Designing a minibinder for a glyoxalase-like protein

The target was a bacterial glyoxalase-like domain-containing protein.

Target sequence: MTAPNQKRFGIDHPLVTVKDHASALEGYMKMGFAPSPVSYHPWGTVTSLMMFPDNFIELIGVDDPAKFGTNAVDGFCFGRQLDSFLSRDQEGIYLVALHSKNANADDEFLRNQGLKGQGRIDFRRKMTLPDGTPDEAVVSLGLFVDPELPDASNFICQQHRPELIWVPGWQNHRMASMASRQ

Starting binder sequence: NKFIETLKKMNKIILEYRTDPDKTPEEALQEAKDYVEENPEDKDDDLDSGLLQSFALILEVLELLR

Structure prediction before any mutation:
Amino acid sequence: MTAPNQKRFGIDHPLVTVKDHASALEGYMKMGFAPSPVSYHPWGTVTSLMMFPDNFIELIGVDDPAKFGTNAVDGFCFGRQLDSFLSRDQEGIYLVALHSKNANADDEFLRNQGLKGQGRIDFRRKMTLPDGTPDEAVVSLGLFVDPELPDASNFICQQHRPELIWVPGWQNHRMASMASRQ
Amino acid sequence: NKFIETLKKMNKIILEYRTDPDKTPEEALQEAKDYVEENPEDKDDDLDSGLLQSFALILEVLELLR
């Protein structure tokens, strides 16, 4: 079941790329965010999600550089791209995912409009629900990295199991009141 | 065609936001709104409204993370 307000090509989530994922995650929790437990992509990155009703922020960092070449498509690898961004002493918002209900159709549509794409990536990501139940996110991507804006480009993202992403327990953030306790 | 130009504009706004510590989320959002308003021939109102709504929320949260 998809979220009711997700529109075709609306922002699904930005990638917020950081050098030290554990330290950044700790900082966000101290600010009052209630992120998902860490999970891992096949291409050697570690992620935690800060969910909102219709989208999320994906905090992403390095897990296993040996895997950075995984899921190469037309010379693009998420791991190598992230590594390149971090090696230039950059952190923060990076690529931005656009919502898709059908990655194949939307990839073809955008290519027909003239947007240059690198191709499709399909992957699974093991995850754990709040009650401890293991499961697997199933995701289909289409890459549209703009050579003129390689560090501020898009991909389309189809969540095949949105009930494993928009989990209510990961949307219960607590901000300002925690800061005022000091 | 027009959607692609809008998408590229939003990406430029995001890049400027990331690289300029003095850029506020209100300024970035206003620039995005101004662009969409000035280019009204995008007949898919759902695409434009979805981008702006998501853009505002994302920028407000990212400012906290700065």
């Amino acid at each position: 079941m998809t979220a009711p307000n997700q529109k075709r090509f609306g922002i699904d989530h930005p990638l917020v790329t950081v050098k030290d994922h554990a330290s950044a995650l700790e900082g966000y929790m101290k600010m009052g965010f209630a992120p998902s437990p860490v999970s891992y992509h096949p291409w050697g990155t570690v992620t935690s999600l800060m969910m909102f009703p219709d989208n999320f922020i994906e905090l992403i960092g390095v897990d296993d550089p040996a895997k950075f070449g995984t899921n190469a498509v037309d010379g693009f690898c998420f791991g190598r791209q992230l590594d390149s961004f971090l090696s230039r002493d950059q952190e923060g918002i990076y690529l931005v995912a656009l919502h898709s209900k059908n990655a194949n159709a939307d990839d073809e549509f955008l290519r027909n409009q003239g947007l240059k794409g690198q191709g499709r990536i399909d992957f699974r990501r093991k995850m754990t629900l709040p009650d401890g139940t293991p499961d697997e996110a199933v995701v289909s991507l289409g890459l549209f990295v703009d050579p003129e804006l390689p560090d501020a480009s898009n991909f389309i993202c189809q969540q095949h199991r949105p009930e494993l992403i928009w989990v209510p327990g990961w949307q219960n953030h607590r901000m300002a009141s925690m800061a005022s306790r000091q | 065609n027009k959607f692609i130009e809008t998408l590229k504009k939003m990406n430029k706004i995001i890049l400027e936001y990331r690289t300029d510590p003095d850029k506020t989320p209100e300024e970035a959002l206003q620039e995005a709104k101004d662009y969409v308003e000035e280019n009204p021939e995008d007949k898919d109102d759902d695409l434009d409204s979805g981008l702006l709504q998501s853009f505002a929320l994302i920028l407000e949260v990212l400012e906290l993370l700065r």

All structures and binding effects described here were computed, not measured.

The first candidate made two swaps in the binder's third helix, Gly50→Asn and Leu57→Phe. Gly50 had grazed the target's Lys7 and Gly10, while Leu57 had rested on its Phe52. The pair was predicted to help binding greatly and became the current lead. Asn50 lay against target Lys7 and hydrogen-bonded to the Arg8 backbone, and Phe57 spread across a largely hydrophobic target patch including Pro14, Phe52, Ile57 and Met178. Either the hydrogen bond or the wider packing could explain the gain.

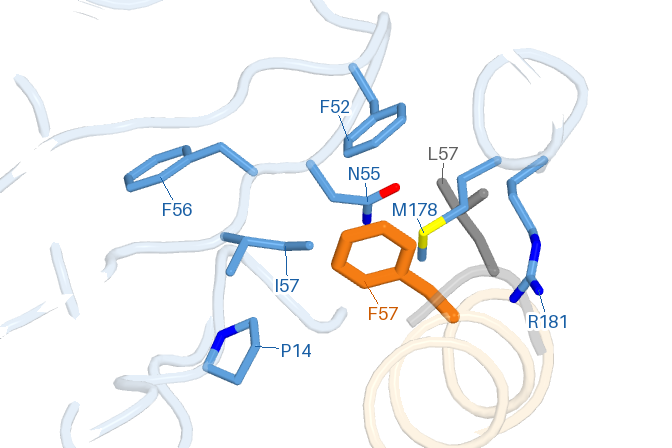
Leu57→Phe, with the old side chain gray, the new one orange, and target residues including Pro14, Phe52 and Met178 blue. Each close-up shows one of several predicted models, with close polar atoms joined by dashes; the text counts only contacts that most of the models share.

Phe3→Tyr added a hydroxyl to a first-helix ring that touched the target's Phe9 and Leu110. This candidate was expected to bind more weakly than the current lead. Tyr3 kept both neighbors and hydrogen-bonded to the Phe9 backbone, which perhaps did not repay the cost of taking the hydroxyl out of water.

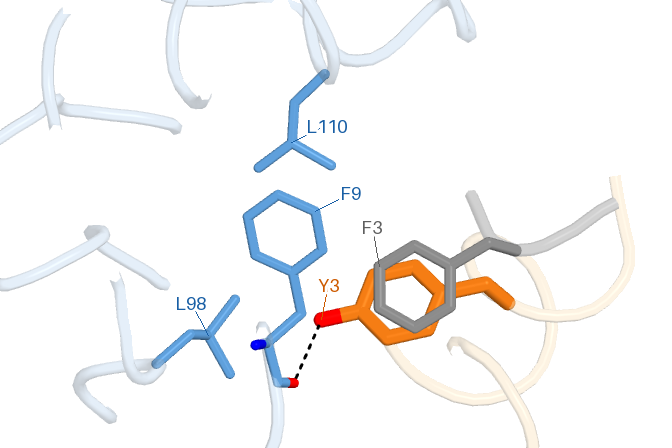
Phe3→Tyr beside target Phe9, Leu98 and Leu110.

Leu7→Phe and Ile58→Val came together. Leu7, in the first helix, had met target Leu98 and Asn154, and Ile58, in the third, had met target Ile11, Pro14 and Val96. Carrying both, the binder was impaired in predicted binding. Phe7 additionally reached target Leu115, while Val58 kept only Val96, so the packing may have become less even.

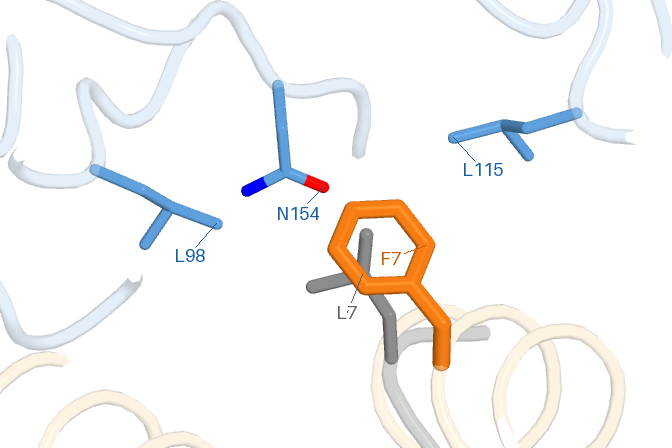
Leu7→Phe among target Leu98, Leu115 and Asn154.

Glu60→Asp shortened a third-helix side chain that touched target Met178 and formed a salt bridge with Arg181. The candidate was modelled as equivalent to the current lead and was not kept. Asp60 retained Met178 but lost the bridge, suggesting that this charge pair contributed little.

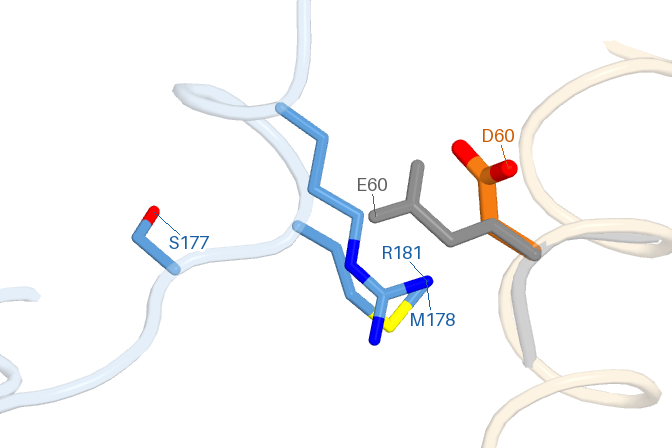
Glu60→Asp near target Met178 and Arg181.

Ser54→Arg replaced a small third-helix residue that nestled against target Ile11 and hydrogen-bonded to its backbone. The swap was expected to weaken binding. Arg54 lost that bond and only brushed the target's Arg8, Phe9 and Ile11. Serine's short hydroxyl-bearing side chain probably suited this close approach better.

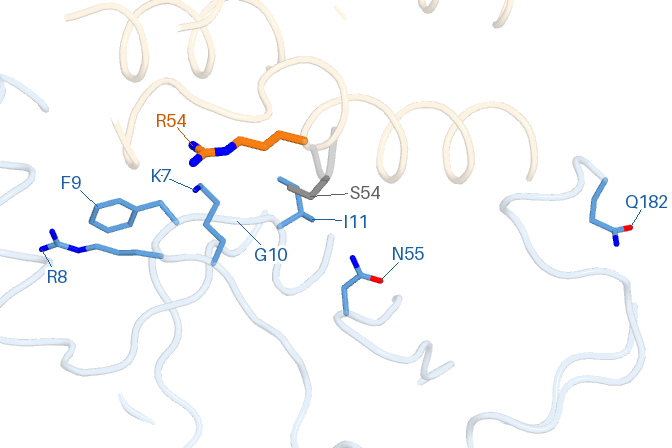
Ser54→Arg alongside target Arg8, Phe9 and Ile11.

Asp20→Asn removed a charge from a binder loop residue with no lasting target contact. In the predictions it behaved like the current lead, which stayed in place. Asn20 also found no partner, and binder Glu60 again lost its salt bridge at no apparent cost.

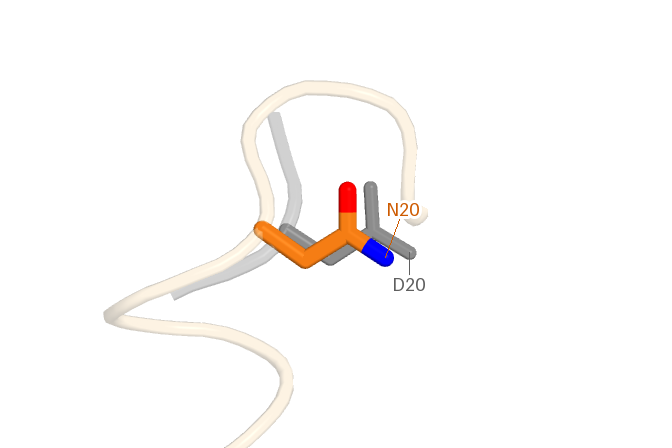
Asp20→Asn, with no target residue near enough to show.

The next candidate combined Phe3→Trp, Ser54→Val and Glu60→Tyr. On the target, Phe3 had touched Phe9 and Leu110, Ser54 had bonded to Ile11, and Glu60 had met Met178 and Arg181. Together the swaps badly hurt computed binding. Trp3 kept its neighbors, Val54 touched target Gly10 and Ile11 without the hydrogen bond, and Tyr60 had no stable partner. Binder Leu47 also lost its contacts, so the damage may have had several sources.

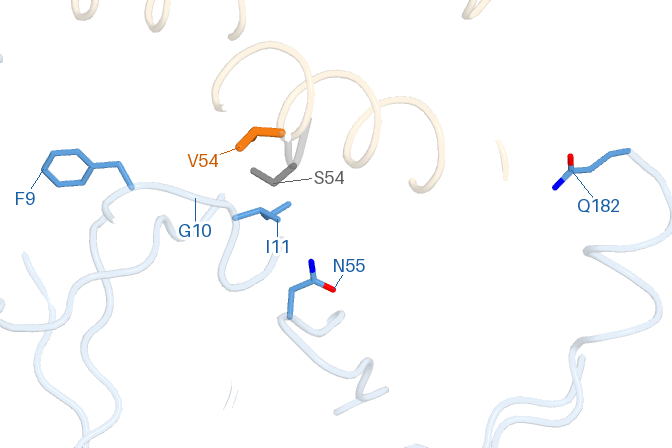
Ser54→Val next to target Phe9, Gly10 and Ile11.

Ile4→His and Asn11→Ile in the first helix were joined by Leu51→Phe in the third. Ile4 had leaned on target Gln113 and Leu115, Asn11 had hydrogen-bonded to target Asn154 and the Ala152 backbone, and Leu51 had touched target Ile11. Far weaker binding was expected. The binder could not be placed reliably, leaving no contacts to interpret, though an isoleucine side chain cannot make asparagine's hydrogen bonds.

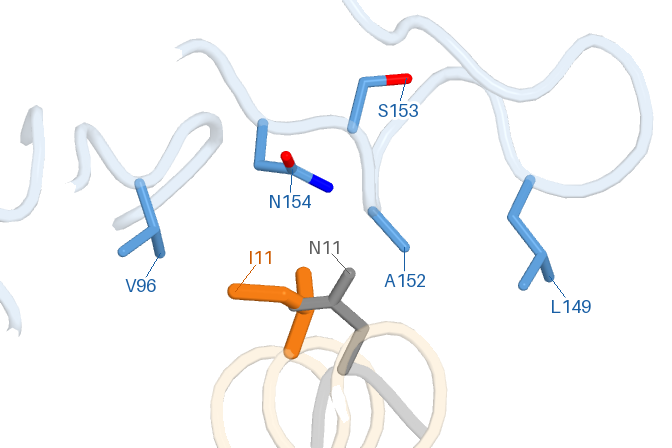
Asn11→Ile with target Ala152, Ser153 and Asn154.

Leu15→Phe, Leu51→Gly and Phe57→Lys followed. Leu15, in the first helix, had skimmed target Leu149 and Ala152, Leu51 had met target Ile11, and Phe57 had covered the patch around target Phe52. With these swaps, modelled binding was severely impaired. The binder shifted, Phe15 settled on Leu149, Gly51 hardly reached Ile11, and Lys57 kept only Phe52. A charge on a greasy patch and a helix-loosening glycine were both plausible causes.

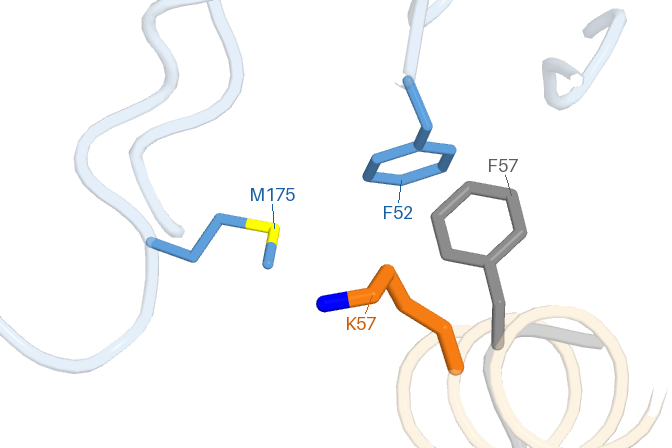
Phe57→Lys near target Phe52 and Met175, with the old binder overlaid on the new pose.

Lys2→Thr changed a residue at the binder's N-terminal end that made no consistent target contact. The candidate was predicted to be a stronger binder and became the current lead. Thr2 also stayed off the target, whose Arg181 now met binder Leu64 instead of Glu60. These contacts did not clearly explain the gain.

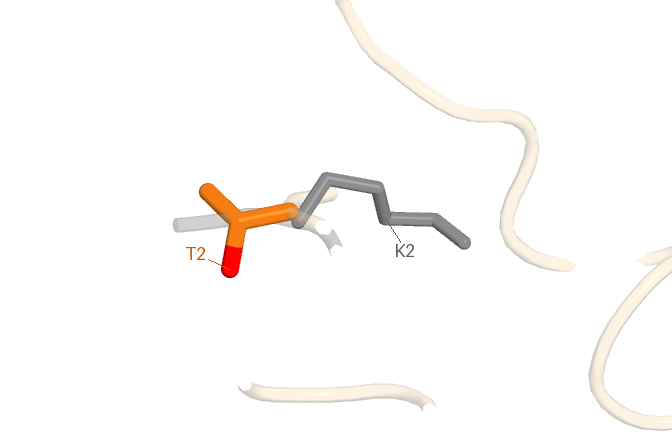
Lys2→Thr, with no target residue within drawing range.

Next came Ile14→Val, Leu51→Gln and Leu65→Val. Ile14, in the first helix, had grazed target Val96, Leu51 had touched target Ile11, and Leu65, late in the third helix, had met target Val16 and Ile93. The set was expected to weaken binding. Val14 lost contact, Gln51 made only glancing ones, and Val65 no longer reached Ile93, which suggested that hydrophobic packing had thinned.

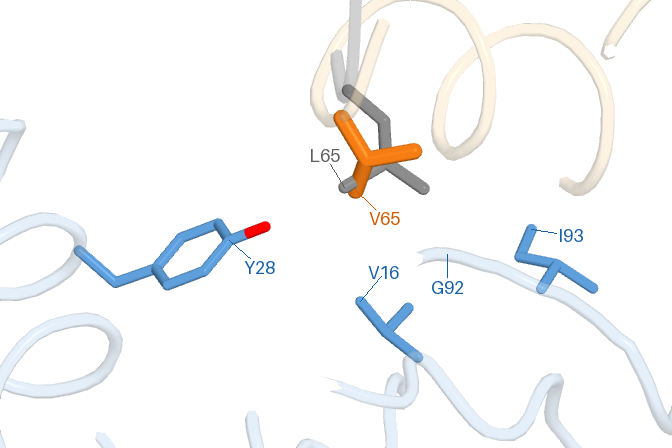
Leu65→Val near target Val16, Tyr28 and Ile93.

Phe3→Met, Leu7→Asp and Leu65→Ile replaced residues that had touched, respectively, the target's Phe9 and Leu110, Leu98 and Asn154, and Val16 and Ile93. This candidate behaved as a heavily compromised binder in the predictions. No trustworthy binding arrangement emerged. Putting a charge beside target Leu98 was one possible cause, but that swap was not tested alone.

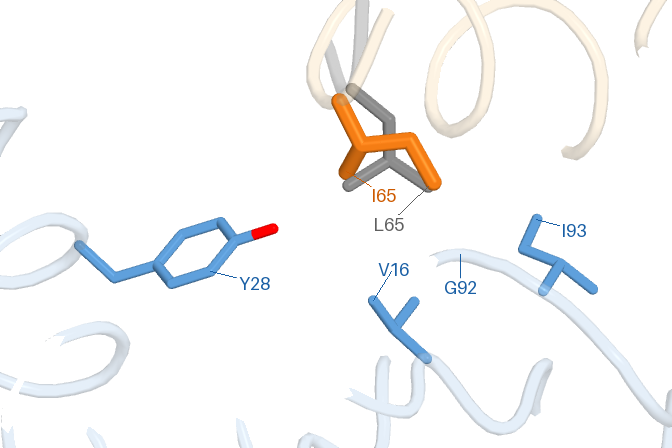
Leu65→Ile with target Val16, Gly92 and Ile93.

Ile58→Val then appeared by itself, trimming the side chain that met target Ile11, Pro14 and Val96. It neither helped nor hurt computed binding appreciably, and the current lead stood. Val58 gave up Pro14, apparently a dispensable contact for it. This pointed to Leu7→Phe, or the combination, as the trouble in the earlier pairing.

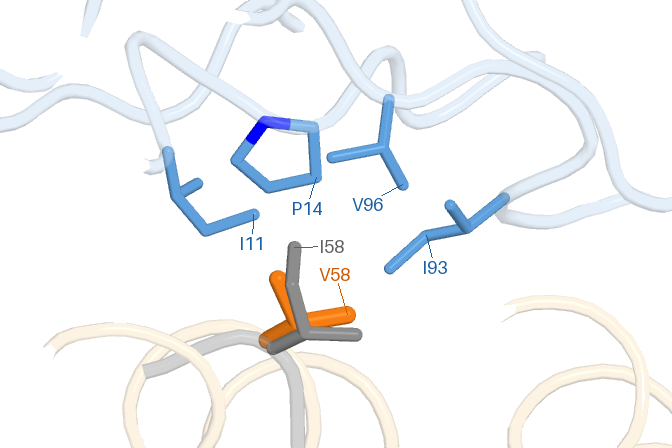
Ile58→Val among target Ile11, Pro14 and Val96.

Ile58→Val returned with Arg18→Lys and Ser49→Met. Arg18, in the first helix, had touched target Phe85 and hydrogen-bonded to the backbones of Ile93 and Asp151, while Ser49, in the third, had no regular partner. Tighter binding was expected, and all three swaps entered the current lead. Lys18 kept the backbone bonds without touching Phe85, Met49 stayed off the target, and Val58 met target Ile11 and Val96. No new contact accounted for the improvement.

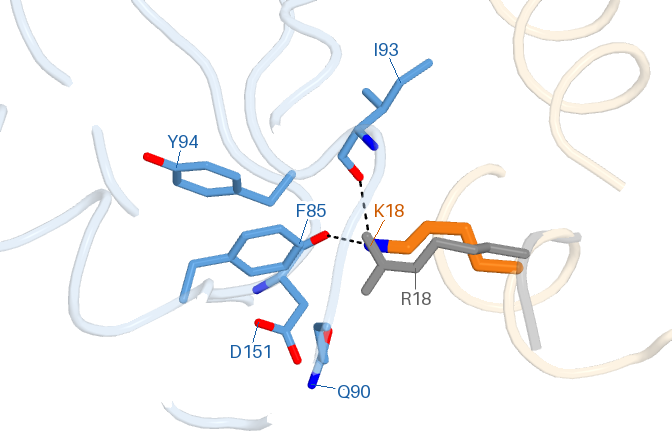
Arg18→Lys near target Phe85, Ile93 and Asp151.

Another candidate carried Phe3→Trp, Glu60→Val and Val61→Pro. Phe3 had rested on target Phe9 and Leu110, Glu60 on target Met178, and Val61 on target Pro14, Ile57 and Ile93. Its predicted binding was greatly impaired. Trp3 added target Leu98, Val60 lost contact, and Pro61 exchanged target Pro14 for Val16. Proline may have distorted the third helix, though the bulky tryptophan was also a suspect.

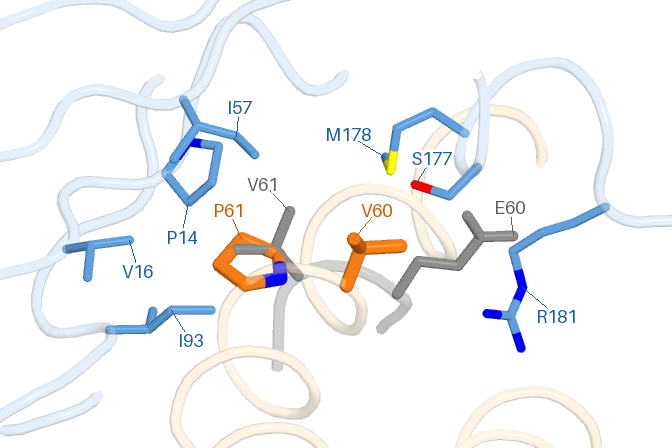
Val61→Pro and Glu60→Val with target Pro14, Val16, Ile93 and Met178.

Phe3→Leu, Lys18→Arg and Leu47→Glu changed the ring beside target Phe9 and Leu110, the backbone-binding lysine, and a third-helix leucine touching target Arg8, Phe9 and Phe109. The result was modelled as a much weaker binder than the current lead. Leu3 lost Leu110, Arg18 regained target Phe85, and Glu47 formed a salt bridge with Arg8 but lost Phe109. The missing hydrophobic contacts probably outweighed the new charge pair.

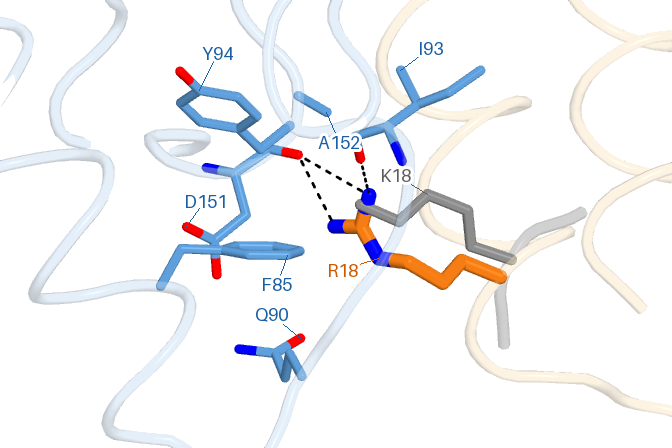
Lys18→Arg beside target Phe85, Ile93 and Asp151.

Leu47→Gln, Phe57→Leu and Glu60→Asn all fell in the third helix. Leu47 had met target Arg8, Phe9 and Phe109, Phe57 the patch around target Phe52, and Glu60 target Met178. The swaps were expected to leave binding about as it was and were not kept. Gln47 hydrogen-bonded to Arg8 while retaining Phe9 and Phe109, Leu57 held target Pro14, Phe52 and Asn55, and Asn60 lost contact. A ring at position 57 thus seemed optional, unless another swap compensated.

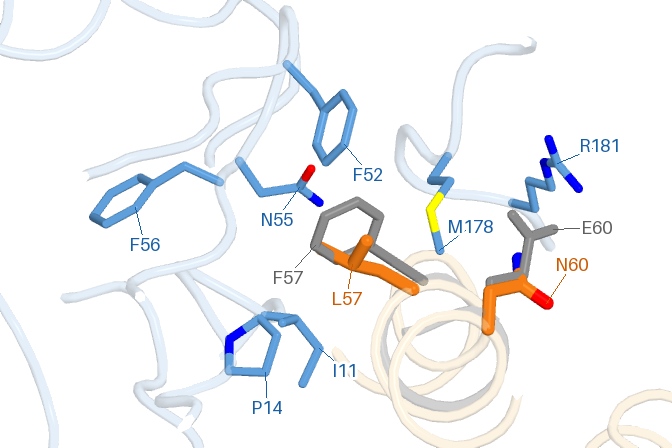
Phe57→Leu and Glu60→Asn near target Pro14, Phe52, Asn55 and Met178.

The best design overall carried Lys2→Thr, Arg18→Lys, Ser49→Met, Gly50→Asn, Leu57→Phe and Ile58→Val. It was predicted to bind far better than the starting binder, with a confidently modelled interface.

Final binder sequence: NTFIETLKKMNKIILEYKTDPDKTPEEALQEAKDYVEENPEDKDDDLDMNLLQSFAFVLEVLELLR

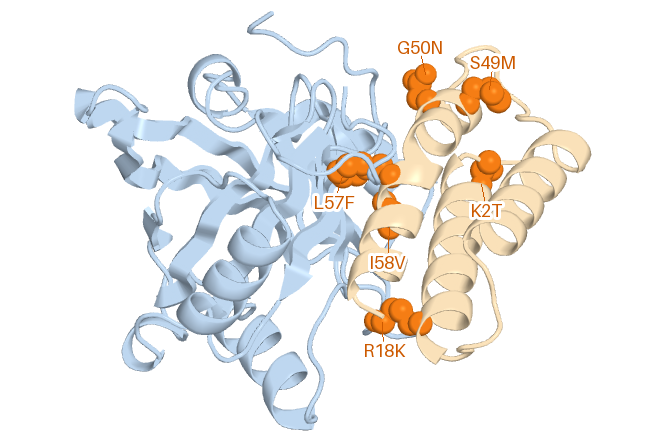
The final complex, with the target pale blue, the binder pale orange, and side chains changed from the start as orange spheres.

Against this target, the predictions favored hydrophobic packing from the binder's first and third helices, supported by hydrogen bonds to the target's backbone. In the first helix, that meant phenylalanine at position 3 against target Phe9 and Leu110, and leucine at 7 against target Leu98. Asparagine at 11 and lysine or arginine at 18 supplied the backbone bonds.

In the third helix, they favored a residue at 47 that reached target Phe9 and Phe109, leucine at 51, and Asn50 and Ser54 bonding to the target loop from Arg8 to Ile11. Further along, they favored phenylalanine or possibly leucine at 57, valine or isoleucine at 58, valine at 61 and leucine at 65. A salt bridge from position 60 appeared unnecessary.

The clearest things to avoid were tyrosine at 3 and arginine at 54, each tested alone. Other replacements at 3, a ring at 7, charges at 7, 47 or 57, loss of Asn11, and glycine at 51 or proline at 61 also looked unfavorable, but that evidence came only from combined swaps.